# Shaping a nanobody against a LuxR family regulator

The target is a LuxR family transcriptional regulator from Bacillota, or possibly one domain of it. Its binding site centres on neighbouring strands, a short loop and an adjoining helical stretch.

Target sequence: MVQKADRAKLVQQYKEIPIEAGVYQIRNTVNGKIFLNSTFNLKSINGRVITLKLGTDNNRELQKDWNELGEQAFVFEVLEVLKKSDNPFVVPKDELKKMLDSWFDKLQPYGERGYHTLK

Starting nanobody: QVQLVESGGGLVQPGGSLRLSCVASGFTSNNFAMNWFRQAPGKEREFVAGVVWDDGKTYYADSVKGRFTVSRDDAKNTVYLQMNSLKPEDTGVYYCKRLDLPTGEELWGQGTQVTVSS

Predicted complex (target, then binder):
Amino acid sequence: MVQKADRAKLVQQYKEIPIEAGVYQIRNTVNGKIFLNSTFNLKSINGRVITLKLGTDNNRELQKDWNELGEQAFVFEVLEVLKKSDNPFVVPKDELKKMLDSWFDKLQPYGERGYHTLK
Amino acid sequence: QVQLVESGGGLVQPGGSLRLSCVASGFTSNNFAMNWFRQAPGKEREFVAGVVWDDGKTYYADSVKGRFTVSRDDAKNTVYLQMNSLKPEDTGVYYCKRLDLPTGEELWGQGTQVTVSS
């Protein structure tokens, strides 16, 4: 039985990551904090893993926790894949931004909940 | 109704061993992590060890690596913490915690006391 989260973990581990645009999260399984991001190519998750392993990730707090806890304490999950639209007035960039904003509203990944800072 | 029940704590001499159990009930998903935390008197709760349930990957605080082993028995919905080479510094109340990976919801057990004293 493969559940949604099982597929996200398999995608991260086995290079079965969708080629499409979408929103993903990185969850620290020790403190529950998340990092949310969108991308036009979900395969970029592989690149994010590499930057964290190398110690060169842009998010300093995420990089610190990764260094302290190690890769196995973090779970990557694809939250939503952006479906292509037949509507010629739909702009994929804008739809991806709306999708990401919706997930930020749902998950509120600030302070104790995540690695993002309110501006 | 989801619940976590820890057991197996006790008094042990330095160098001794204990095995803690945490029995989980009422879960309908395998998409979670189970962590052990401990809290000594007057100190903050600290991470000890954990496992991601469905792939079995384990991770440990540096202070317990090589001495503690976390494992799971999927058939019994139970996570274990095998504690070897115990030190007085390992004294505290040990809690298991379930973290739902999609939502971030946490569920804590009531804890079991471990005392390492000569």

Numbering runs sequentially along each chain, without an antibody scheme. Every structure and binding effect here is predicted by computation, and none is measured.

At the start, the binder surrounds the target's loop residues Thr29 and Val30. Its Asn35, Tyr59 and Lys97 supply hydrogen bonds, while its Ala33, Phe37, Phe47 and Leu99 supply packing. Each mutant is made from the current lead, the best design so far, and compared with it.

## 1. Leu101Ile and Glu105Pro

Is predicted binding preserved, improved or reduced following Leu101Ile and Glu105Pro in CDR3? Greatly reduced, so the starting design stays.

Leu101 touches target Val75 and hydrogen-bonds through its backbone to target Arg27, while Glu105 has no steady partner. The mutant has no reliable bound structure. Proline may distort the loop, but this pair alone cannot tell us which mutation is responsible.

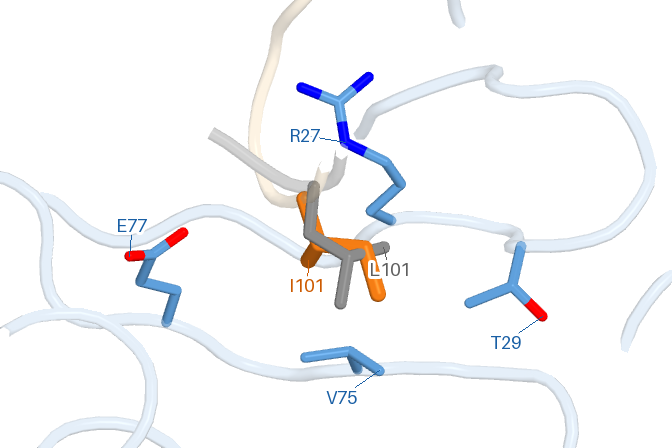
Leu101Ile is overlaid on the earlier pose near target Arg27 and Val75, with the old side chain gray, the new one orange and target residues blue. Throughout, dashed lines are the polar contacts of just the one model drawn; the description keeps to bonds found in a majority of the models.

## 2. Leu101Ile

Is Leu101Ile alone likely to strengthen binding? Yes, likely, and it becomes the current lead.

Isoleucine keeps both earlier contacts, adds a backbone hydrogen bond to target Gln25, and rests against target Arg27 and Thr29. Branching next to the backbone favors an extended chain, which may suit the target's strands. This also points to Glu105Pro as the trouble in the previous pair.

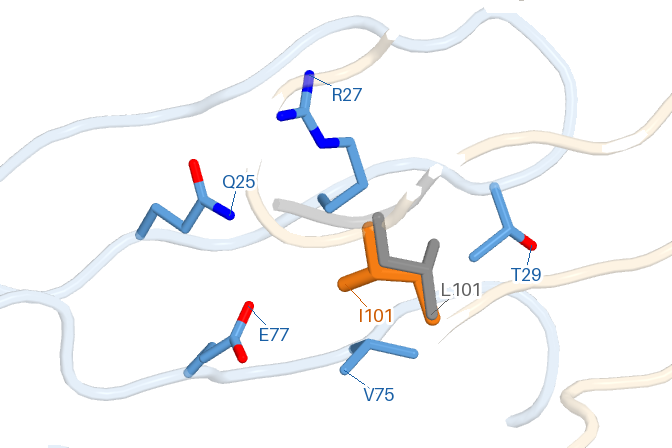
Leu101Ile is shown with target Gln25, Arg27, Thr29 and Val75.

## 3. Thr103Trp

Will Thr103Trp in CDR3 let the binder engage the target more strongly? No, far less strongly in the prediction, and we set it aside.

Threonine only grazes target Arg27, and with tryptophan the binder cannot be placed with confidence. So slight a contact does not explain the loss. Perhaps this version of the binder cannot position the large ring.

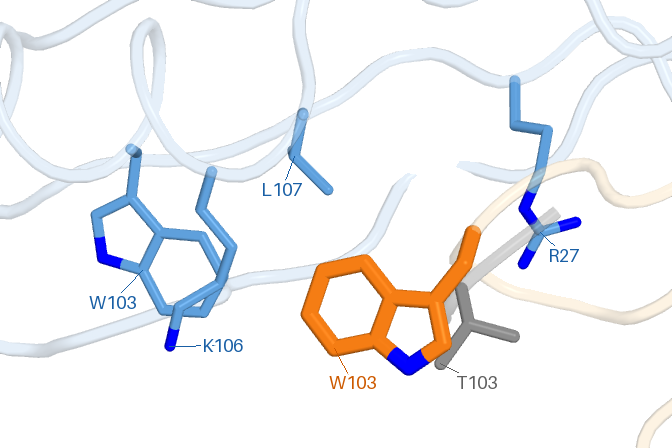
Thr103Trp is shown with the target's Arg27, Trp103, Lys106 and Leu107.

## 4. Pro102Thr

Does the CDR3 mutant Pro102Thr retain less affinity than the current lead? No, it is predicted to hold more, and we carry it forward.

Proline's backbone bonds to target Arg27. Threonine keeps that bond, adds a backbone bond to target Gln25, and both touches and hydrogen-bonds to target Glu77. Its hydroxyl and backbone NH, which proline lacks, plausibly suit this polar patch, although binder Ile101 loses its contact with target Thr29.

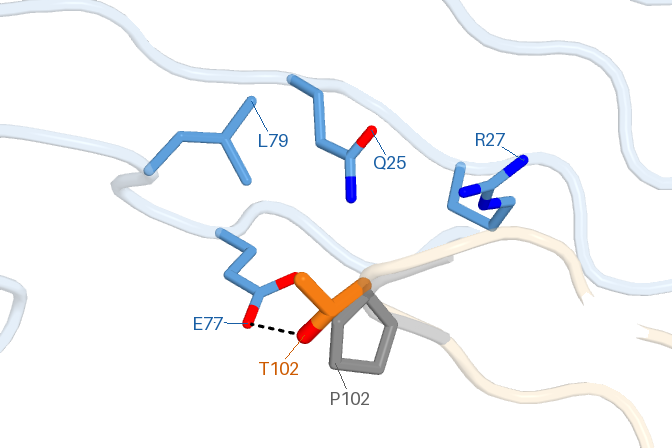
Pro102Thr is shown with target Gln25, Arg27 and Glu77.

## 5. Asn35Leu

Is computed binding better after Asn35Leu in CDR1, or not? It is much worse, so asparagine stays.

Asn35 hydrogen-bonds to the backbone of target Thr29. Leucine is similar in size, but its side chain cannot make that bond, which may be why no convincing complex emerges.

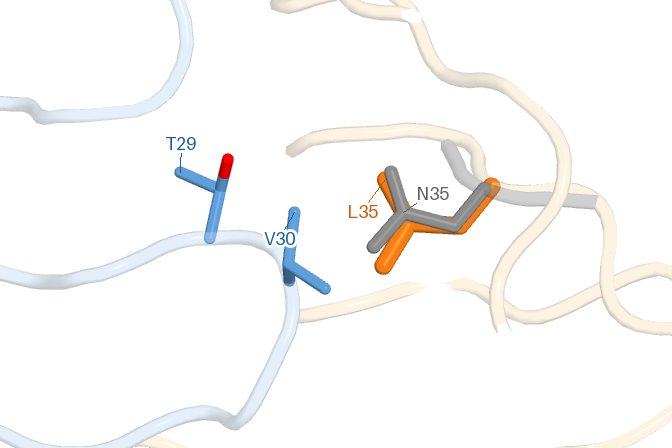
Asn35Leu is overlaid on the earlier pose beside target Thr29 and Val30.

## 6. Ala33Ser and Asn35Thr

Do Ala33Ser and Asn35Thr in CDR1 preserve, improve or reduce modelled binding? They reduce it sharply, and neither is kept.

Both original residues meet target Thr29, Ala33 by packing and Asn35 by its hydrogen bond. The mutant's placement is uncertain. Serine adds polarity at a packing contact and threonine has less reach than asparagine, so either could be responsible.

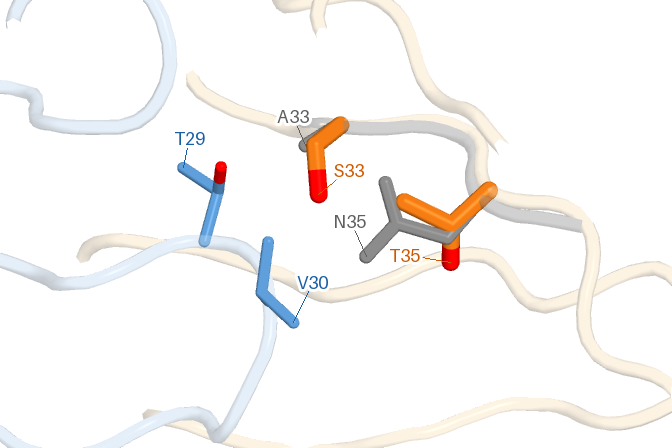
Ala33Ser and Asn35Thr are overlaid on the earlier pose beside target Thr29 and Val30.

## 7. Asn31Asp

Is Asn31Asp in the binder's CDR1 likely to strengthen binding? No, it probably weakens it greatly, and the current lead stands.

In that lead, binder Asn31 hydrogen-bonds to target Glu77. Aspartate replaces a donor with a negative charge facing another negative charge. Repulsion is a reasonable explanation for the lack of a dependable bound arrangement.

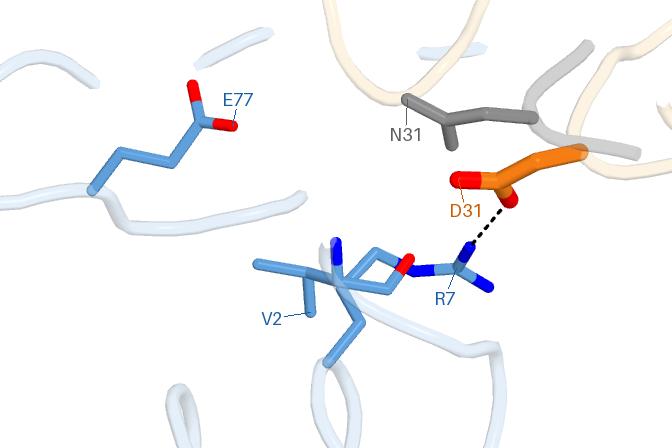
Asn31Asp is shown with target Val2, Arg7 and Glu77.

## 8. Ile101Val

Will Ile101Val give the binder a stronger hold? No, a far weaker one is expected, so isoleucine remains.

Ile101 lies against target Arg27 and Val75, its backbone bonded to target Gln25 and Arg27. Valine has the same branching but one carbon fewer, and it yields no trustworthy complex. Branching alone seems insufficient, and the reach shared by leucine and isoleucine probably matters too.

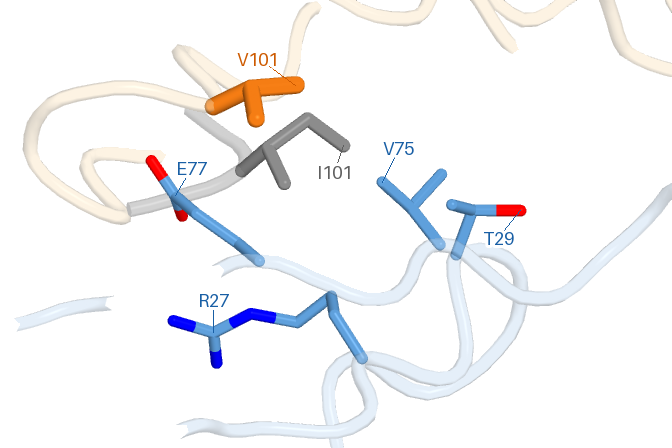
Ile101Val is overlaid on the earlier pose near target Arg27, Thr29 and Val75.

## 9. Asn35His and Thr103Leu

Does the mutant with Asn35His and Thr103Leu retain less affinity than the current lead? Yes, much less by prediction, and both are dropped.

Histidine keeps the bond to target Thr29's backbone and adds packing there. Leucine, like threonine, only brushes target Arg27 and Leu107, and now target Lys106 too. These contacts do not explain the loss, but they show that keeping a hydrogen bond is no guarantee.

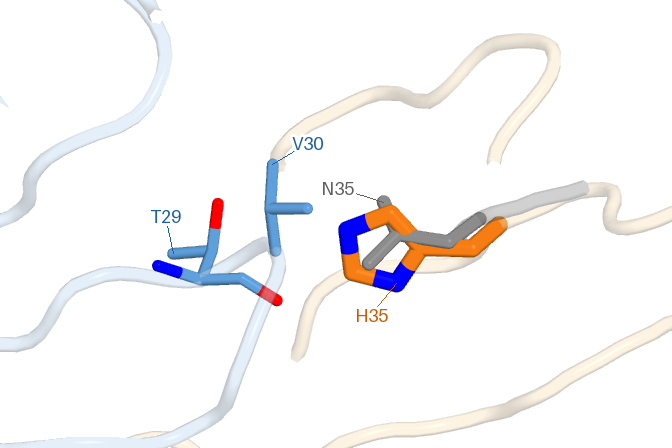
Asn35His is shown with target Thr29 and Val30.

## 10. Lys57Arg and Thr103Trp

Is predicted binding better after Lys57Arg in CDR2 and Thr103Trp in CDR3, or not? Better, yes, and the pair joins the current lead.

Lysine simply rests against target Gln72, whereas arginine, with its several donors, also bonds to the backbones of target Gln72 and Phe74. Threonine's glancing contacts give way to a broad ring lying against the target's own Trp103, Lys106 and Leu107 on a helix.

The same tryptophan fares badly in mutant 3, so its effect appears to depend on binder Thr102, Arg57 or both. We cannot divide the credit between the two new mutations.

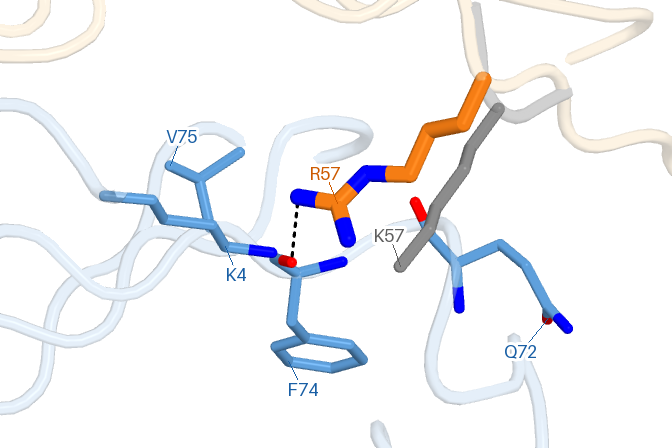
Lys57Arg is shown with target Gln72, Phe74 and Val75.

## 11. Asp55Val

Is computed binding preserved, improved or reduced following Asp55Val in CDR2? Preserved, and the current lead is unchanged.

Neither residue makes a lasting contact with the target, which probably explains the tolerance. Binder Arg57 gains a hydrogen bond to target Gln72, without evident benefit.

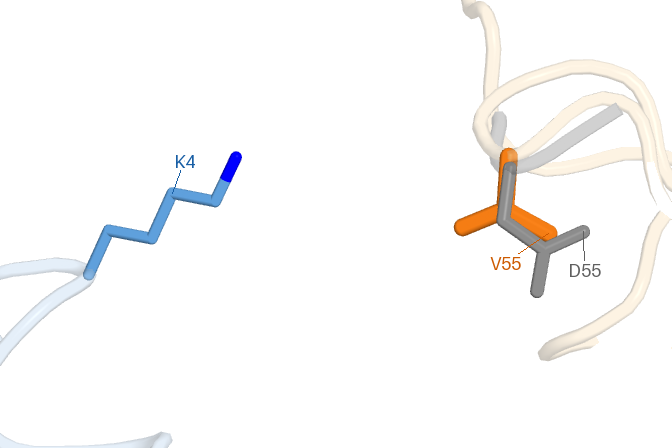
Asp55Val is shown with target Lys4.

## 12. Arg57Tyr and Leu99Lys

Are Arg57Tyr in CDR2 and Leu99Lys in CDR3 likely to strengthen binding? No, they probably weaken it severely, and we keep neither.

The mutant has no well-defined position on the target. Tyrosine is unlikely to reproduce arginine's bonds to target Gln72 and Phe74. Lysine brings a positive charge where leucine nestles against target Thr29, Gly32 and the positive Arg27. Either change could be costly.

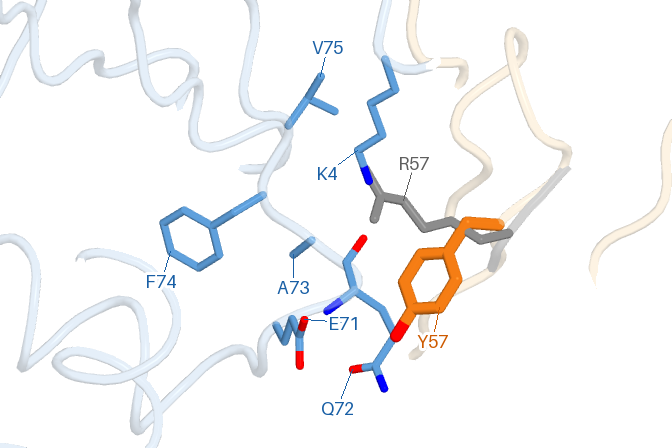
Arg57Tyr is overlaid on the earlier pose near target Gln72, Ala73 and Phe74.

## 13. Glu106Gln

Will Glu106Gln in CDR3 let the binder engage more strongly? No, about as strongly in the model, so glutamate stays.

Both side chains just skim target Asn31 and Gly32, suggesting that the charge matters little at this edge of the interface.

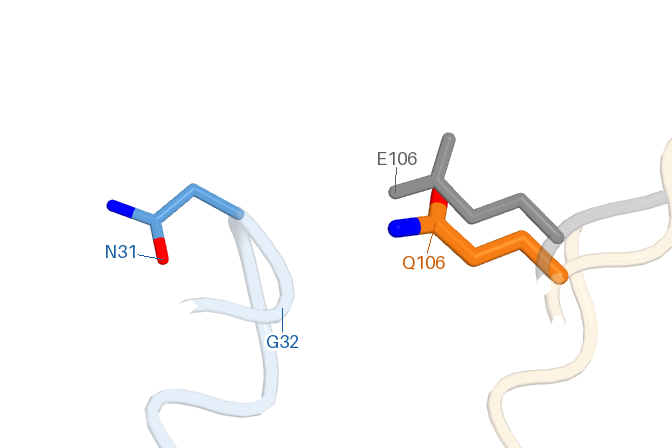
Glu106Gln is shown with target Asn31 and Gly32.

## 14. Asn35Tyr and Thr102Asn

Does the mutant carrying Asn35Tyr and Thr102Asn retain less affinity than the current lead? Yes, far less is predicted, and it is discarded.

No credible complex forms. Tyrosine may crowd the spot where Asn35 bonds to target Thr29, while asparagine may miss the geometry of Thr102's bond to target Glu77. Their effects cannot be separated.

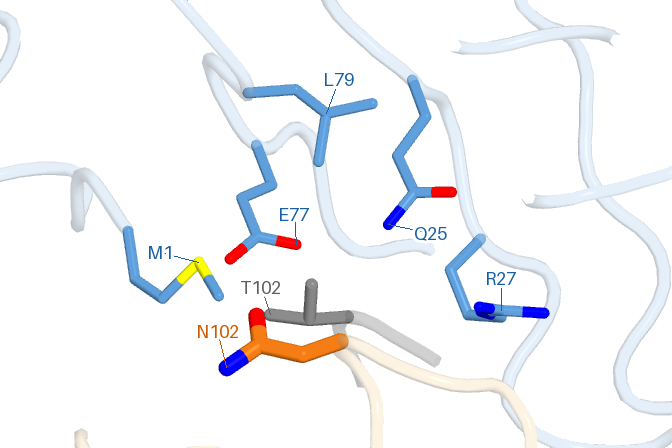
Thr102Asn is overlaid on the earlier pose near target Gln25, Arg27 and Glu77.

## 15. Arg57Glu

Is modelled binding better after Arg57Glu, or not? It is far worse, and arginine is retained.

Arginine presumably donates its hydrogen bonds to the backbone carbonyls of target Gln72 and Phe74. Glutamate cannot do so, and the binder's placement becomes unreliable. Since lysine also supports a complex, this spot seems to prefer a long, positive side chain.

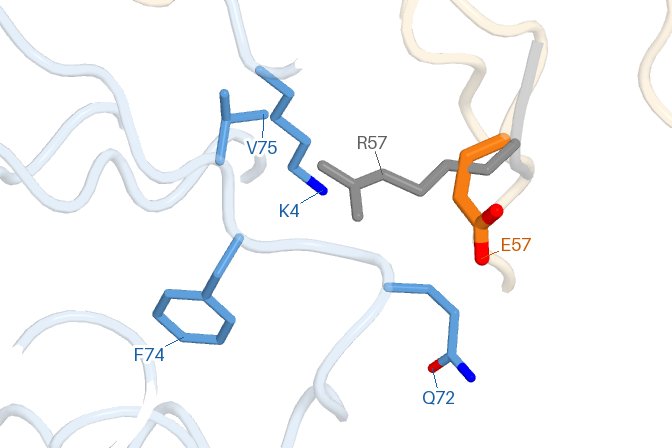
Arg57Glu is overlaid on the earlier pose near target Gln72 and Phe74.

## 16. Leu99Ile

Is predicted binding preserved, improved or reduced following Leu99Ile? Preserved, so the current lead keeps leucine.

Leucine touches target Arg27, Thr29 and Gly32, while isoleucine keeps only Thr29. Binder Arg57 gains a hydrogen bond to target Gln72. That may compensate, or the lost contacts may simply contribute little.

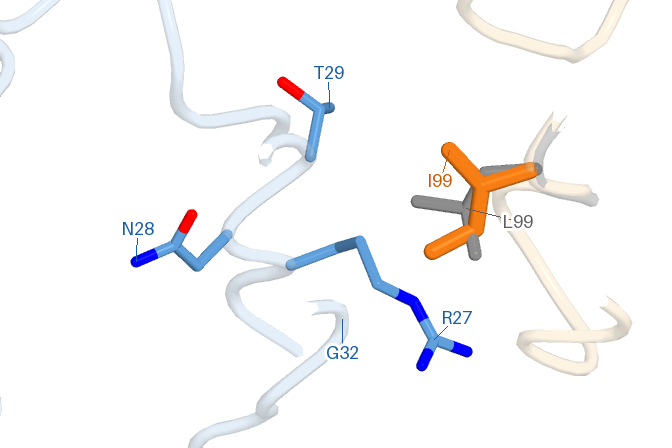
Leu99Ile is shown with target Arg27, Thr29 and Gly32.

## What this target wants from a binder

The best design is mutant 10, which carries Lys57Arg, Leu101Ile, Pro102Thr and Thr103Trp and is predicted to bind far better than the start.

Final sequence: QVQLVESGGGLVQPGGSLRLSCVASGFTSNNFAMNWFRQAPGKEREFVAGVVWDDGRTYYADSVKGRFTVSRDDAKNTVYLQMNSLKPEDTGVYYCKRLDITWGEELWGQGTQVTVSS

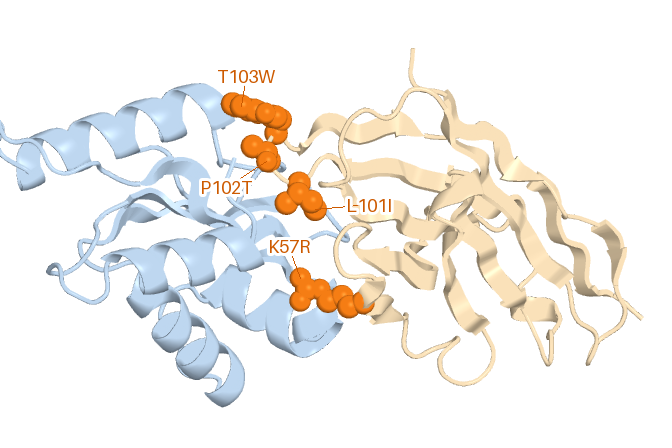
The final complex shows the target in pale blue and the binder in pale orange, with side chains that differ from the start as orange spheres.

Around the target's Thr29 and Val30, the predictions favor keeping the original arrangement: binder Asn35, Tyr59 and Lys97 for hydrogen bonds, with Ala33, Phe37, Phe47 and leucine or isoleucine at 99 for packing. Of these, only positions 35 and 99 are tested singly.

Along the target's strands, they favor isoleucine at binder position 101, backbone bonds from positions 101 and 102, and neutral donors, binder Asn31 and Thr102, facing target Glu77. On the flanks, they favor binder Arg57 against the target's backbone together with binder Trp103 against its helix, a pair tested with Thr102 already present.

Binder positions 55 and 106 tolerate the changes tried but gain nothing. The predictions argue against negative charge at binder positions 31 or 57, a shorter side chain at 101, replacement of Asn35, tryptophan at 103 in a binder that still has Lys57 and Pro102, and probably proline at 105.